Biochemist: The target is the SRCR domain of human SCART1: LRLREGQSRCDGRVEVSLDGVWGRVLDDAWDLRGAGVVCRQLGCRGAQQAYDAPAPSRGSVQVALSRVRCLGTETRLTQCNVSATLQEPAGTSRDAGVVCS
The starting design is an antibody Fv: VH: QVQLVQSGSELKKPGASVKVSCKASGYNFTDHAIHWVRQAPGQGLEWMGWILHEYNLPTYADDFKGRFVFSLDTSVSTAYLQISSLKAEDTAVYYCARRDTDLLALDYWGQGTLVTVSS VL: DIVMTQSPLSLPVTPGEPASISCKSSQSIFYSEKNKDMLAWYLQKPGQSPQLLIYWASDRLSGVPDRFSGSGSGTDFTLKISRVEAEDVGVYYCKQGGLTSAFGQGTKLEIK

The predicted pose of the binder on its target:
């Protein structure tokens, strides 16, 4: 798990490493429960913001997870209820972004 | 030595279920995904998907969403492929293979398990 | 999804002559994290499991003879065998190593 294109290690666009490959997290209903899991997993404090981040400018970054639904108590983002989409969803998919405390 | 040893061949009737095992040795089992690959008689290799201990859900290729279920038993370093509601077109050799995350490739393969579905 | 297309599908070769197999991906398989293309080549000899030959497009797995070489980038990749030997017969597959995985159709190399 890492954050990209942010001001610090504790904010930015979410990426996860699956099967040795870094990939994007897409979710059109990304919320603070998911952001909280991300922030805790990174050793950052709680989440202040969950936002829609722009897709990376380089189109070679694959989608790793889509439709992430966390209870908020999970210790790792990959333990939430997720869809591991092998295709980019059609239309207006949004990259998950976080701002941690 | 890294080794993947699969269970023996199976002869099944349509509508039955089968569970293929893949026992791994020679490495830390939970550090590497297991990929499953199907090869129907006379056909090429079909990637079915992968499973890794760290992740809550296995990943399935589109054609294998539904009747195909991957699972792990880390206490015996064994991966499983379960196929339910068997059809004649499920007749194939099923391989397990280890994914090396530095190579991003399938570096060790099981010997394959022939599943035959016949009336 | 990324489609891997191989050509030719059947390749009869005289022993001692070179062979060349093409693999094309429908999209770039470049992995910027490693600055390499995520392409692997596998050989399935008759009656055997597939075996890895080449990874990262051009890197030979330890123990693979140096008559095998991989090349290419982006979407176009080639496996070459400089002098085909009888033990090289079988079906060759390319595969991309991303999260969306697919094999090429295979190229059956035969001695004519």
């Amino acid at each position: 798990l890492r954050l990209r294109e942010g001001q610090s290690r504790c904010d930015g666009r979410v990426e996860v490493s699956l099967d040795g490959v870094w990939g994007r997290v897409l979710d059109d209903a990304w919320d603070l429960r998911g952001a909280g899991v991300v922030c805790r997993q990174l050793g950052c404090r709680g989440a202040q913001q969950a936002y829609d981040a722009p897709a990376p400018s380089r189109g070679s970054v694959q989608v790793a997870l889509s439709r992430v639904r966390c209870l908020g108590t999970e210790t790792r983002l990959t333990q939430c209820n997720v869809s591991a989409t092998l295709q980019e969803p059609a239309g207006t998919s949004r990259d998950a972004g976080v701002v941690c405390s | 030595q890294v080794q993947l040893v699969q269970s023996g061949s199976e002869l099944k009737k349509p509508g039955a279920s089968v569970k293929v095992s893949c026992k791994a040795s020679g490495y830390n089992f939970t550090d590497h995904a297991i990929h499953w690959v199907r090869q129907a008689p006379g056909q090429g290799l079909e990637w079915m998907g992968w499973i890794l201990h760290e992740y809550n859900l296995p990943t399935y290729a589109d054609d294998f969403k539904g009747r195909f279920v991957f699972s792990l038993d880390t206490s015996v370093s064994t991966a499983y492929l379960q196929i339910s509601s068997l059809k004649a077109e499920d007749t194939a050799v099923y391989y397990c293979a280890r994914r090396d995350t530095d190579l991003l490739a399938l570096d060790y393969w099981g010997q394959g398990t022939l599943v035959t579905v016949s009336s | 999804d990324i489609v891997m297309t191989q050509s030719p599908l059947s390749l009869p070769v005289t022993p001692g002559e070179p062979a060349s197999i093409s693999c094309k991906s429908s999209q770039s398989i470049f992995y910027s994290e490693k600055n390499k293309d995520m392409l692997a080549w596998y050989l399935q000899k008759p009656g055997q499991s597939p075996q890895l030959l080449i990874y990262w497009a051009s890197d030979r797995l330890s123990g693979v003879p140096d008559r095998f070489s991989g090349s290419g980038s982006g979407t176009d990749f080639t496996l070459k065998i400089s002098r085909v030997e009888a033990e090289d017969v079988g079906v060759y597959y390319c595969k991309q190593g991303g999260l969306t995985s697919a094999f090429g159709q295979g190229t059956k190399l035969e001695i004519k």
How does it sit?

Structural biologist: All structures and outcomes here are computed, not measured. Numbering runs sequentially along each chain; H: marks heavy-chain residues, L: light-chain residues, and unprefixed ones are the target's. The Fv surrounds the turn from Leu18 to Val21. H:His35 hydrogen-bonds to Asp19, and H:Arg99 forms a salt bridge with it. H:Tyr55 lies against Leu18 and Thr78, L:Tyr31 against Val21, and L:Leu99 against Leu18, Val21 and Ala64. H:Trp47 and H:Thr59 touch Leu86, while L:Glu33 pairs with Arg2.

Biochemist: With that as our working design, where does H:p.His35Leu + L:p.Tyr31Val rank?

Structural biologist: Below it in predicted binding. In CDR-H1, leucine cannot hydrogen-bond to Asp19, and H:Arg99 loses its salt bridge too. In CDR-L1, valine gives up tyrosine's Val21 packing and its bond to the Trp22 backbone. Either mutation could be responsible.

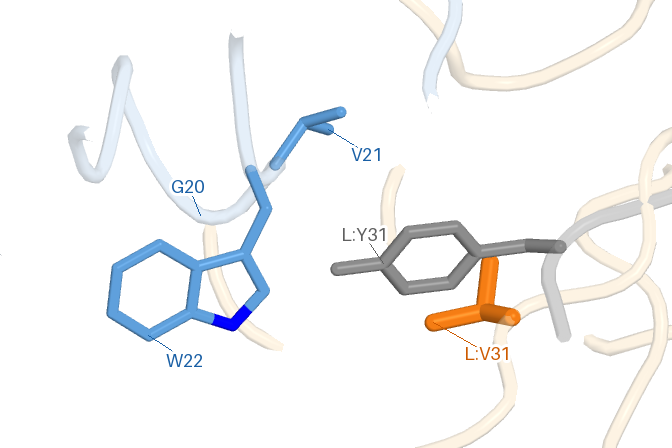
L:p.Tyr31Val near Gly20, Val21 and Trp22, with the old side chain gray, the new orange and target residues blue. These views use one predicted model apiece and draw its polar contacts as dashes; the description keeps to bonds found in a majority of the models.

Biochemist: Suppose I say H:p.Ala33Val + H:p.Tyr55Phe + L:p.Leu99Ile impairs recognition. True?

Structural biologist: True, as predicted. H:Val33 gains packing on Asp19, and H:Phe55 in CDR-H2 reaches Val82, but without a hydroxyl it drops the bond to the Ser17 backbone. In CDR-L3, the differently branched L:Ile99 misses Leu18. Those losses may outweigh the gains.

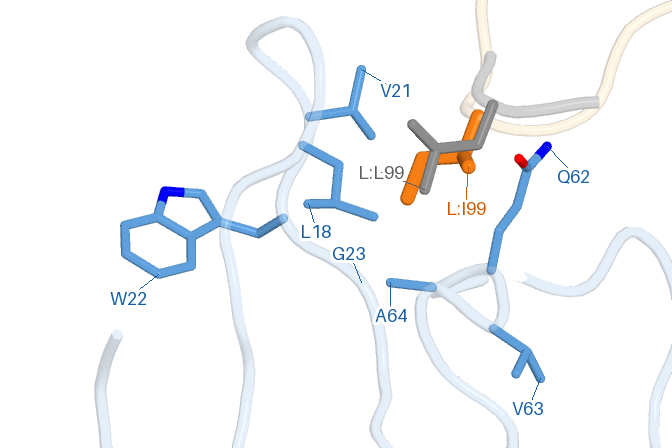
L:p.Leu99Ile beside Leu18, Val21, Gln62 and Ala64.

Biochemist: Does L:p.Ile29Val + L:p.Glu33Asp tighten or loosen binding?

Structural biologist: Seemingly neither, in the prediction. Neither residue at L:29 holds a contact. The shorter L:Asp33 leaves Trp22 but still pairs with Arg2, so the Trp22 contact looks dispensable. The starting design stays.

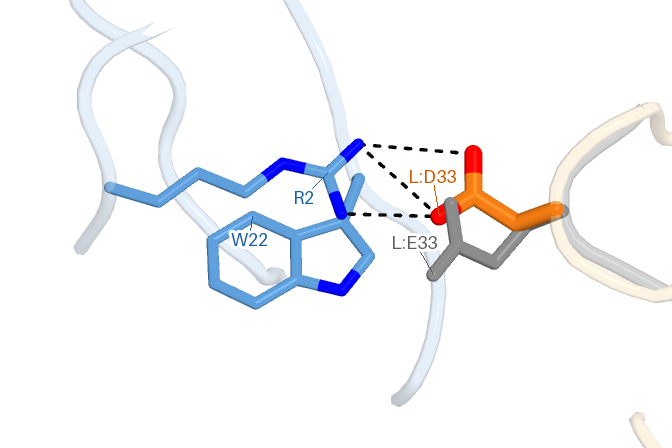
L:p.Glu33Asp with Arg2 and Trp22.

Biochemist: How does H:p.Trp50Arg + L:p.Tyr31Phe + L:p.Gly98Phe compare with the working design?

Structural biologist: It is predicted to rank lower. H:Arg50 adds a salt bridge to Asp19 but surrenders tryptophan's packing on Leu18. L:Phe31 keeps Val21, yet lacks the hydroxyl for the Trp22 backbone. L:Phe98 rests on Gln62, which glycine only grazed. The added charge apparently cannot compensate for the rest.

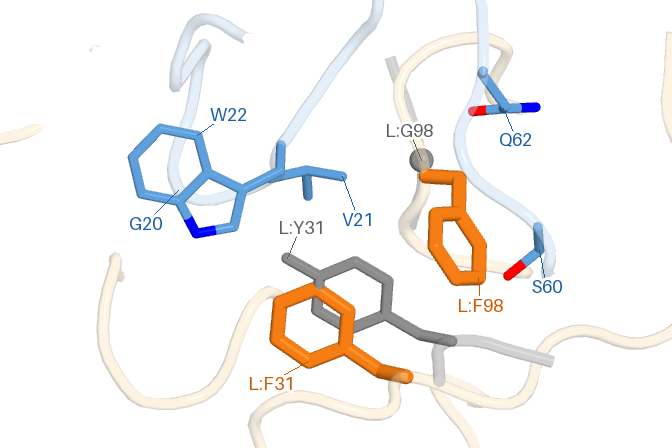
L:p.Tyr31Phe + L:p.Gly98Phe near Val21, Trp22 and Gln62.

Biochemist: Is it true that L:p.Tyr31Arg + L:p.Leu99Gly would harm recognition?

Structural biologist: Yes, the predicted drop is large. The complex has no reliable arrangement, so I cannot describe new contacts. Both original side chains touched Val21; substituting a charge and a flexible glycine plausibly dismantles that nonpolar seat.

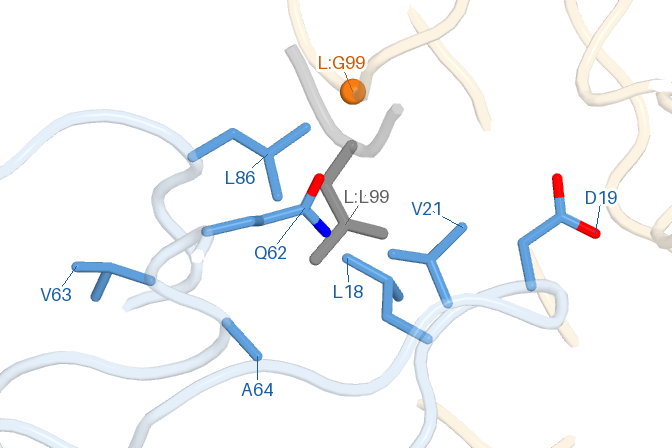
L:p.Leu99Gly with Leu18, Val21, Gln62 and Ala64.

Biochemist: With H:p.Asn56Asp + L:p.Gly97Ile, is binding tighter or looser?

Structural biologist: Looser, by the look of the model. H:Asn56 only brushed Thr78, Gln79 and Cys80, and L:Gly97 brushed Val21. Neither replacement makes a lasting contact, and L:Met38 gains one with Val21, so the contacts don't explain the decline.

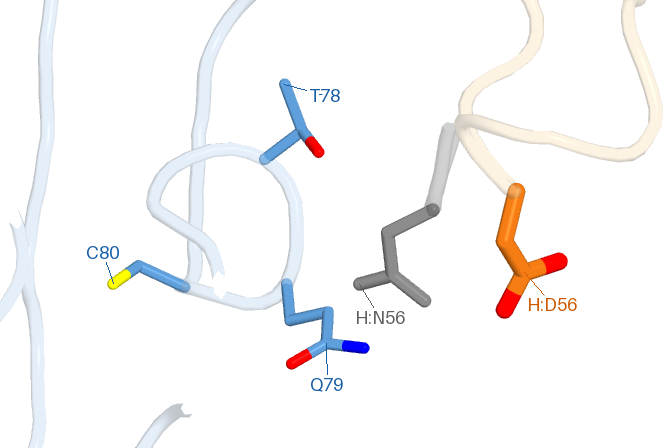
H:p.Asn56Asp near Thr78, Gln79 and Cys80.

Biochemist: Where would you place H:p.Tyr55Asn + L:p.Phe30Tyr + L:p.Leu99Tyr?

Structural biologist: Level with the working design in predicted binding, so we keep the start. H:Asn55 loses the Ser17 bond and scarcely reaches Leu18 or Thr78. L:30 skims Ser60 either way. L:Tyr99, however, extends its packing to Gly23, Gln62 and Val63 and hydrogen-bonds to the Val21 and Gly23 backbones. A gain there may cancel a loss at H:55.

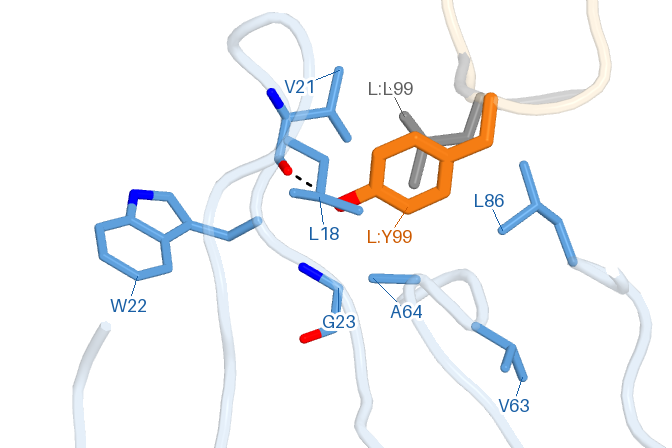
L:p.Leu99Tyr among Leu18, Val21, Gly23, Val63 and Ala64.

Biochemist: H:p.Tyr55Trp + H:p.Leu104Ile would impair recognition: true or false?

Structural biologist: False; recognition is predicted to improve. H:Trp55 keeps the Ser17 backbone bond and spreads beyond Leu18 and Thr78 to Val16, Leu65, Leu77 and Val82. Indole suits this patch, offering a broad nonpolar face and a hydrogen-bond donor. H:Ile104 touches Gly20 and Val21 as leucine did, so tryptophan is the likelier cause, though it isn't isolated. H:Glu54 loses its salt bridge to Arg76. Both mutations enter the working design.

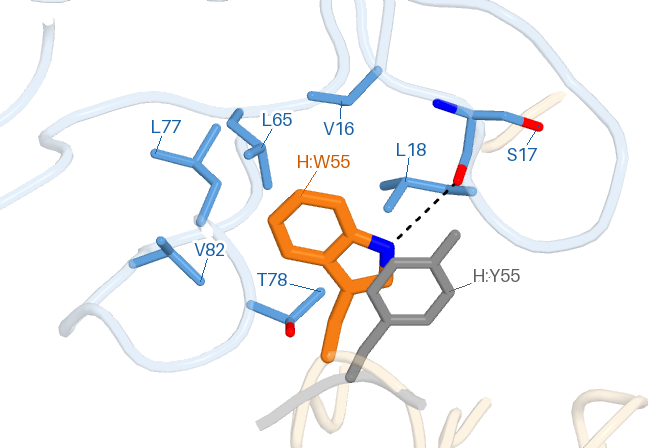
H:p.Tyr55Trp among Val16, Ser17, Leu18, Leu65, Leu77, Thr78 and Val82.

Biochemist: Does H:p.Leu52Ile + H:p.Leu57Met + L:p.Glu33Met strengthen or weaken binding?

Structural biologist: The prediction is weaker. H:Ile52 loses leucine's hold on Leu18 and Asp19. H:Met57 adds Val82 to its Ala84 contact, while neutral L:Met33 touches Arg2 and Trp22 without a salt bridge. I cannot separate the lost packing from the lost charge.

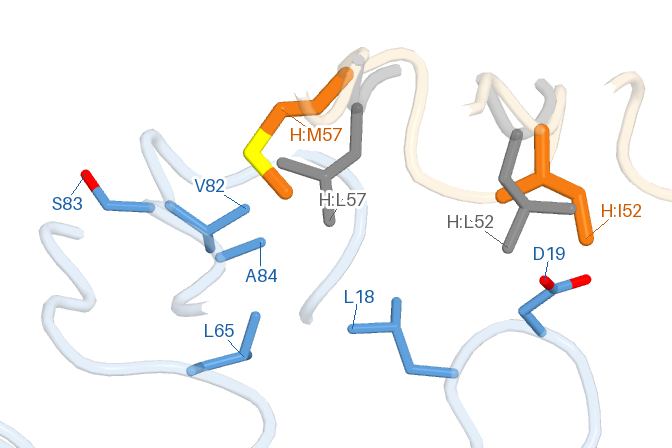
H:p.Leu57Met + H:p.Leu52Ile near Leu18, Asp19, Val82 and Ala84.

Biochemist: How does H:p.Trp55Tyr + L:p.Thr100Asn rank?

Structural biologist: Below the working design, as computed. H:Tyr55 retains only Leu18 and Thr78, without the Ser17 bond. L:Asn100 touches Leu86 just as threonine did, which points toward the smaller ring as the cost.

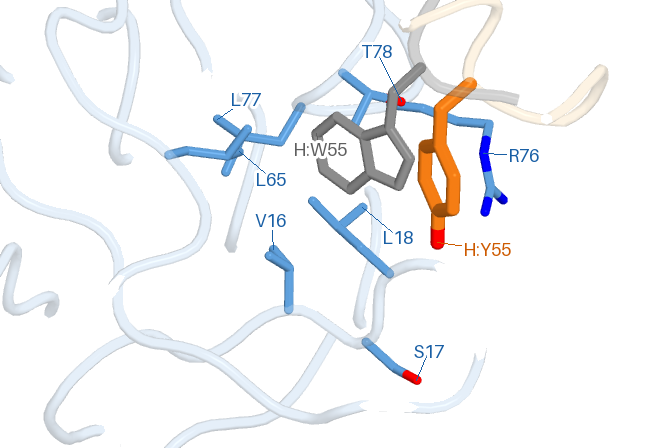
H:p.Trp55Tyr with Val16, Ser17, Leu18, Leu65 and Thr78.

Biochemist: Would it be true to say H:p.Pro58Glu + L:p.Glu33Asp + L:p.Thr100Tyr hurts recognition?

Structural biologist: No, predicted recognition improves. In CDR-L3, L:Tyr100 keeps Leu86, adds packing on Thr85, and hydrogen-bonds to the Val63 and Thr85 backbones, plausibly helped by its longer reach. H:58 makes no steady contact before or after, and L:Asp33 again keeps Arg2 while leaving Trp22. Tyrosine is the visible gain, but all three mutations carry forward together.

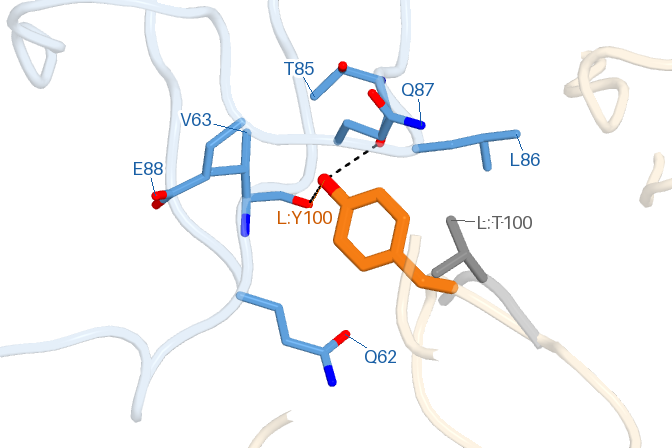
L:p.Thr100Tyr beside Val63, Thr85 and Leu86.

Biochemist: Is binding tightened or loosened by H:p.Asp31Ser + H:p.Leu57Phe + L:p.Phe30Ile?

Structural biologist: Loosened, the model suggests. H:Ser31 loses a faint Asp19 contact, and L:30 still just skims Ser60. H:Phe57 keeps Ala84 but trades Val82 and Ser83 for Leu18 and Leu65, which H:Trp55 already covers. Tryptophan's Ser17 bond disappears, as does H:Leu52's packing on Leu18, so the new ring may crowd its neighbors.

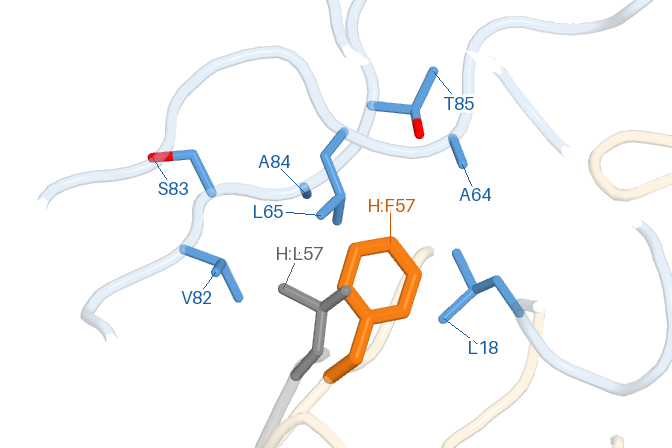
H:p.Leu57Phe near Leu18, Leu65, Val82, Ser83 and Ala84.

Biochemist: Where does L:p.Asp33Val + L:p.Gly98Ser + L:p.Tyr100Ala stand?

Structural biologist: About level in predicted binding, leaving the working design unchanged. L:Val33 exchanges the Arg2 salt bridge for Trp22 packing, L:Ser98 grazes Gln62 as glycine did, and L:Ala100 keeps only Leu86. H:Arg99 regains packing on Asp19. The contacts don't fully explain this tolerance, but neither the Arg2 pairing nor tyrosine's bonds look essential.

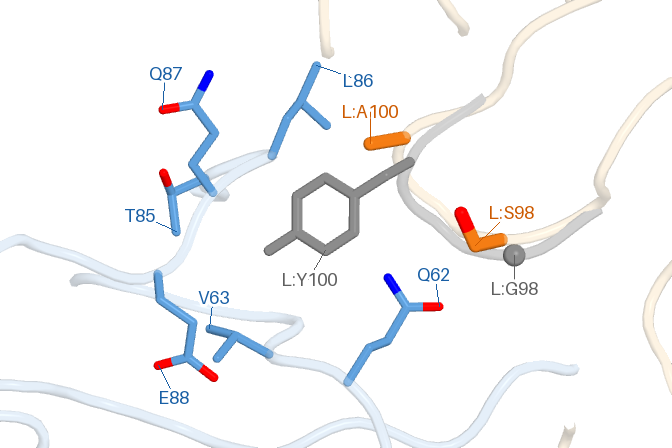
L:p.Tyr100Ala + L:p.Gly98Ser near Gln62, Val63, Thr85 and Leu86.

Biochemist: Take the claim that H:p.Trp55Phe + H:p.Thr101Glu + L:p.Tyr100Thr impairs recognition. Does it hold?

Structural biologist: It does, and the predicted loss is large. H:Phe55 covers the same patch but cannot donate a bond to Ser17. In CDR-H3, H:Glu101 keeps threonine's contacts with Asp19 and Gly20 while bringing negative charge close to Asp19. L:Thr100 retains only Leu86. Since the alanine variant tolerated that, I suspect the repulsion and the missing Ser17 bond.

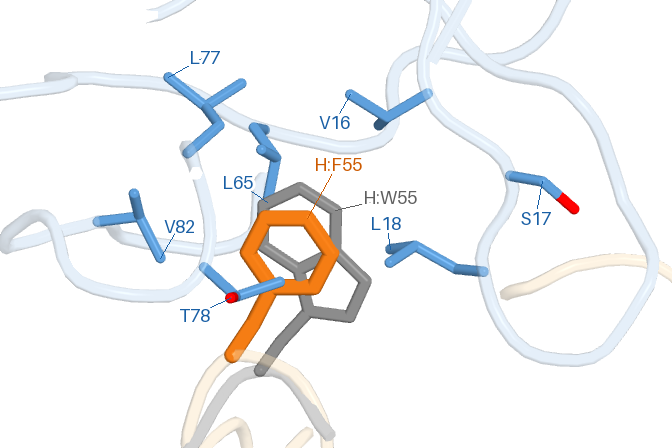
H:p.Trp55Phe among Val16, Ser17, Leu18, Leu65, Leu77 and Val82.

Biochemist: With H:p.Arg99Lys + H:p.Thr101Tyr + L:p.Ser101His, does binding tighten or loosen?

Structural biologist: It tightens, going by the prediction. H:Lys99 preserves the salt bridge and the bond to Asp19's backbone, and adds packing there. H:Tyr101 puts an uncharged ring against Asp19 and Gly20. L:His101 just brushes Asp19 and Leu86, where serine had no steady contact. H:His35 regains its Asp19 bond as H:Ala33 lets go, and L:Met38 meets Val21. The turn may be better enclosed, though no mutation earns sole credit. All three join the working design.

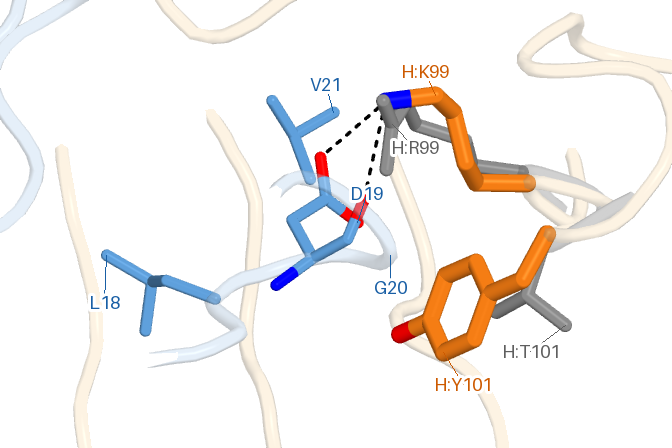
H:p.Arg99Lys + H:p.Thr101Tyr around Leu18, Asp19, Gly20 and Val21.

Biochemist: How should H:p.Trp55Tyr + H:p.Lys99Arg + H:p.Tyr101Glu be ranked?

Structural biologist: Below the working design, by prediction. H:Arg99 matches lysine's contacts. H:Tyr55 keeps the Ser17 bond but covers only Leu18 and Thr78, and H:Glu101 again sets like charge beside Asp19. Those two are the likelier costs.

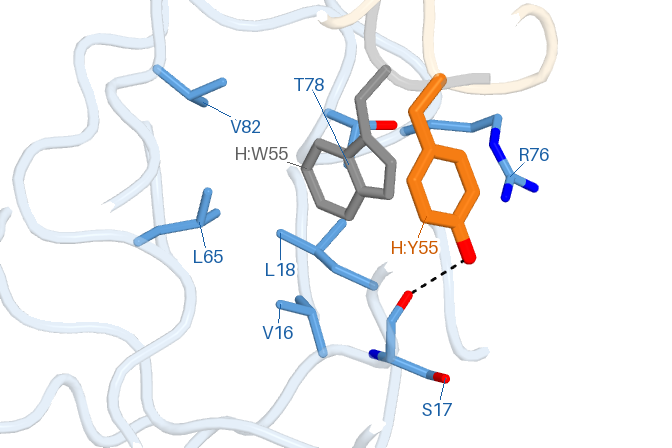
H:p.Trp55Tyr near Val16, Ser17, Leu18, Thr78 and Val82.

Biochemist: Which design is best overall?

Structural biologist: The one carrying H:p.Tyr55Trp + H:p.Pro58Glu + H:p.Arg99Lys + H:p.Thr101Tyr + H:p.Leu104Ile + L:p.Glu33Asp + L:p.Thr100Tyr + L:p.Ser101His. Its interface is confidently modelled, and its predicted binding is far better than the start's.
Its sequence is: VH: QVQLVQSGSELKKPGASVKVSCKASGYNFTDHAIHWVRQAPGQGLEWMGWILHEWNLETYADDFKGRFVFSLDTSVSTAYLQISSLKAEDTAVYYCARKDYDLIALDYWGQGTLVTVSS VL: DIVMTQSPLSLPVTPGEPASISCKSSQSIFYSDKNKDMLAWYLQKPGQSPQLLIYWASDRLSGVPDRFSGSGSGTDFTLKISRVEAEDVGVYYCKQGGLYHAFGQGTKLEIK

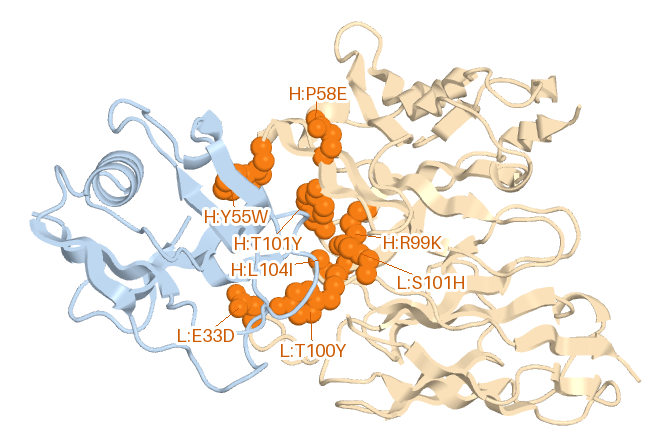
The whole final complex, with the target pale blue, the binder pale orange and side chains that differ from the start as orange spheres.

Biochemist: So what does this target want from a binder?

Structural biologist: The predictions favor surrounding Asp19 with a donor at H:35, a positive side chain at H:99 and a neutral one, here tyrosine, at H:101. They favor tryptophan at H:55, which both covers the nonpolar patch around Leu18 and bonds to Ser17, with H:Trp50, H:Leu52 and H:Leu57 retained nearby. Around Val21, they favor tyrosine at L:31, for ring and hydroxyl, and leucine or perhaps tyrosine at L:99. L:33 and L:100 look more tolerant, although the best design uses L:Asp33 for Arg2 and L:Tyr100 for the loop around Leu86.

The predictions argue against an acid at H:101, a smaller ring at H:55, added bulk at H:57, and stripping away the side chains around Val21. Because the mutations came in groups, each of these preferences remains an inference.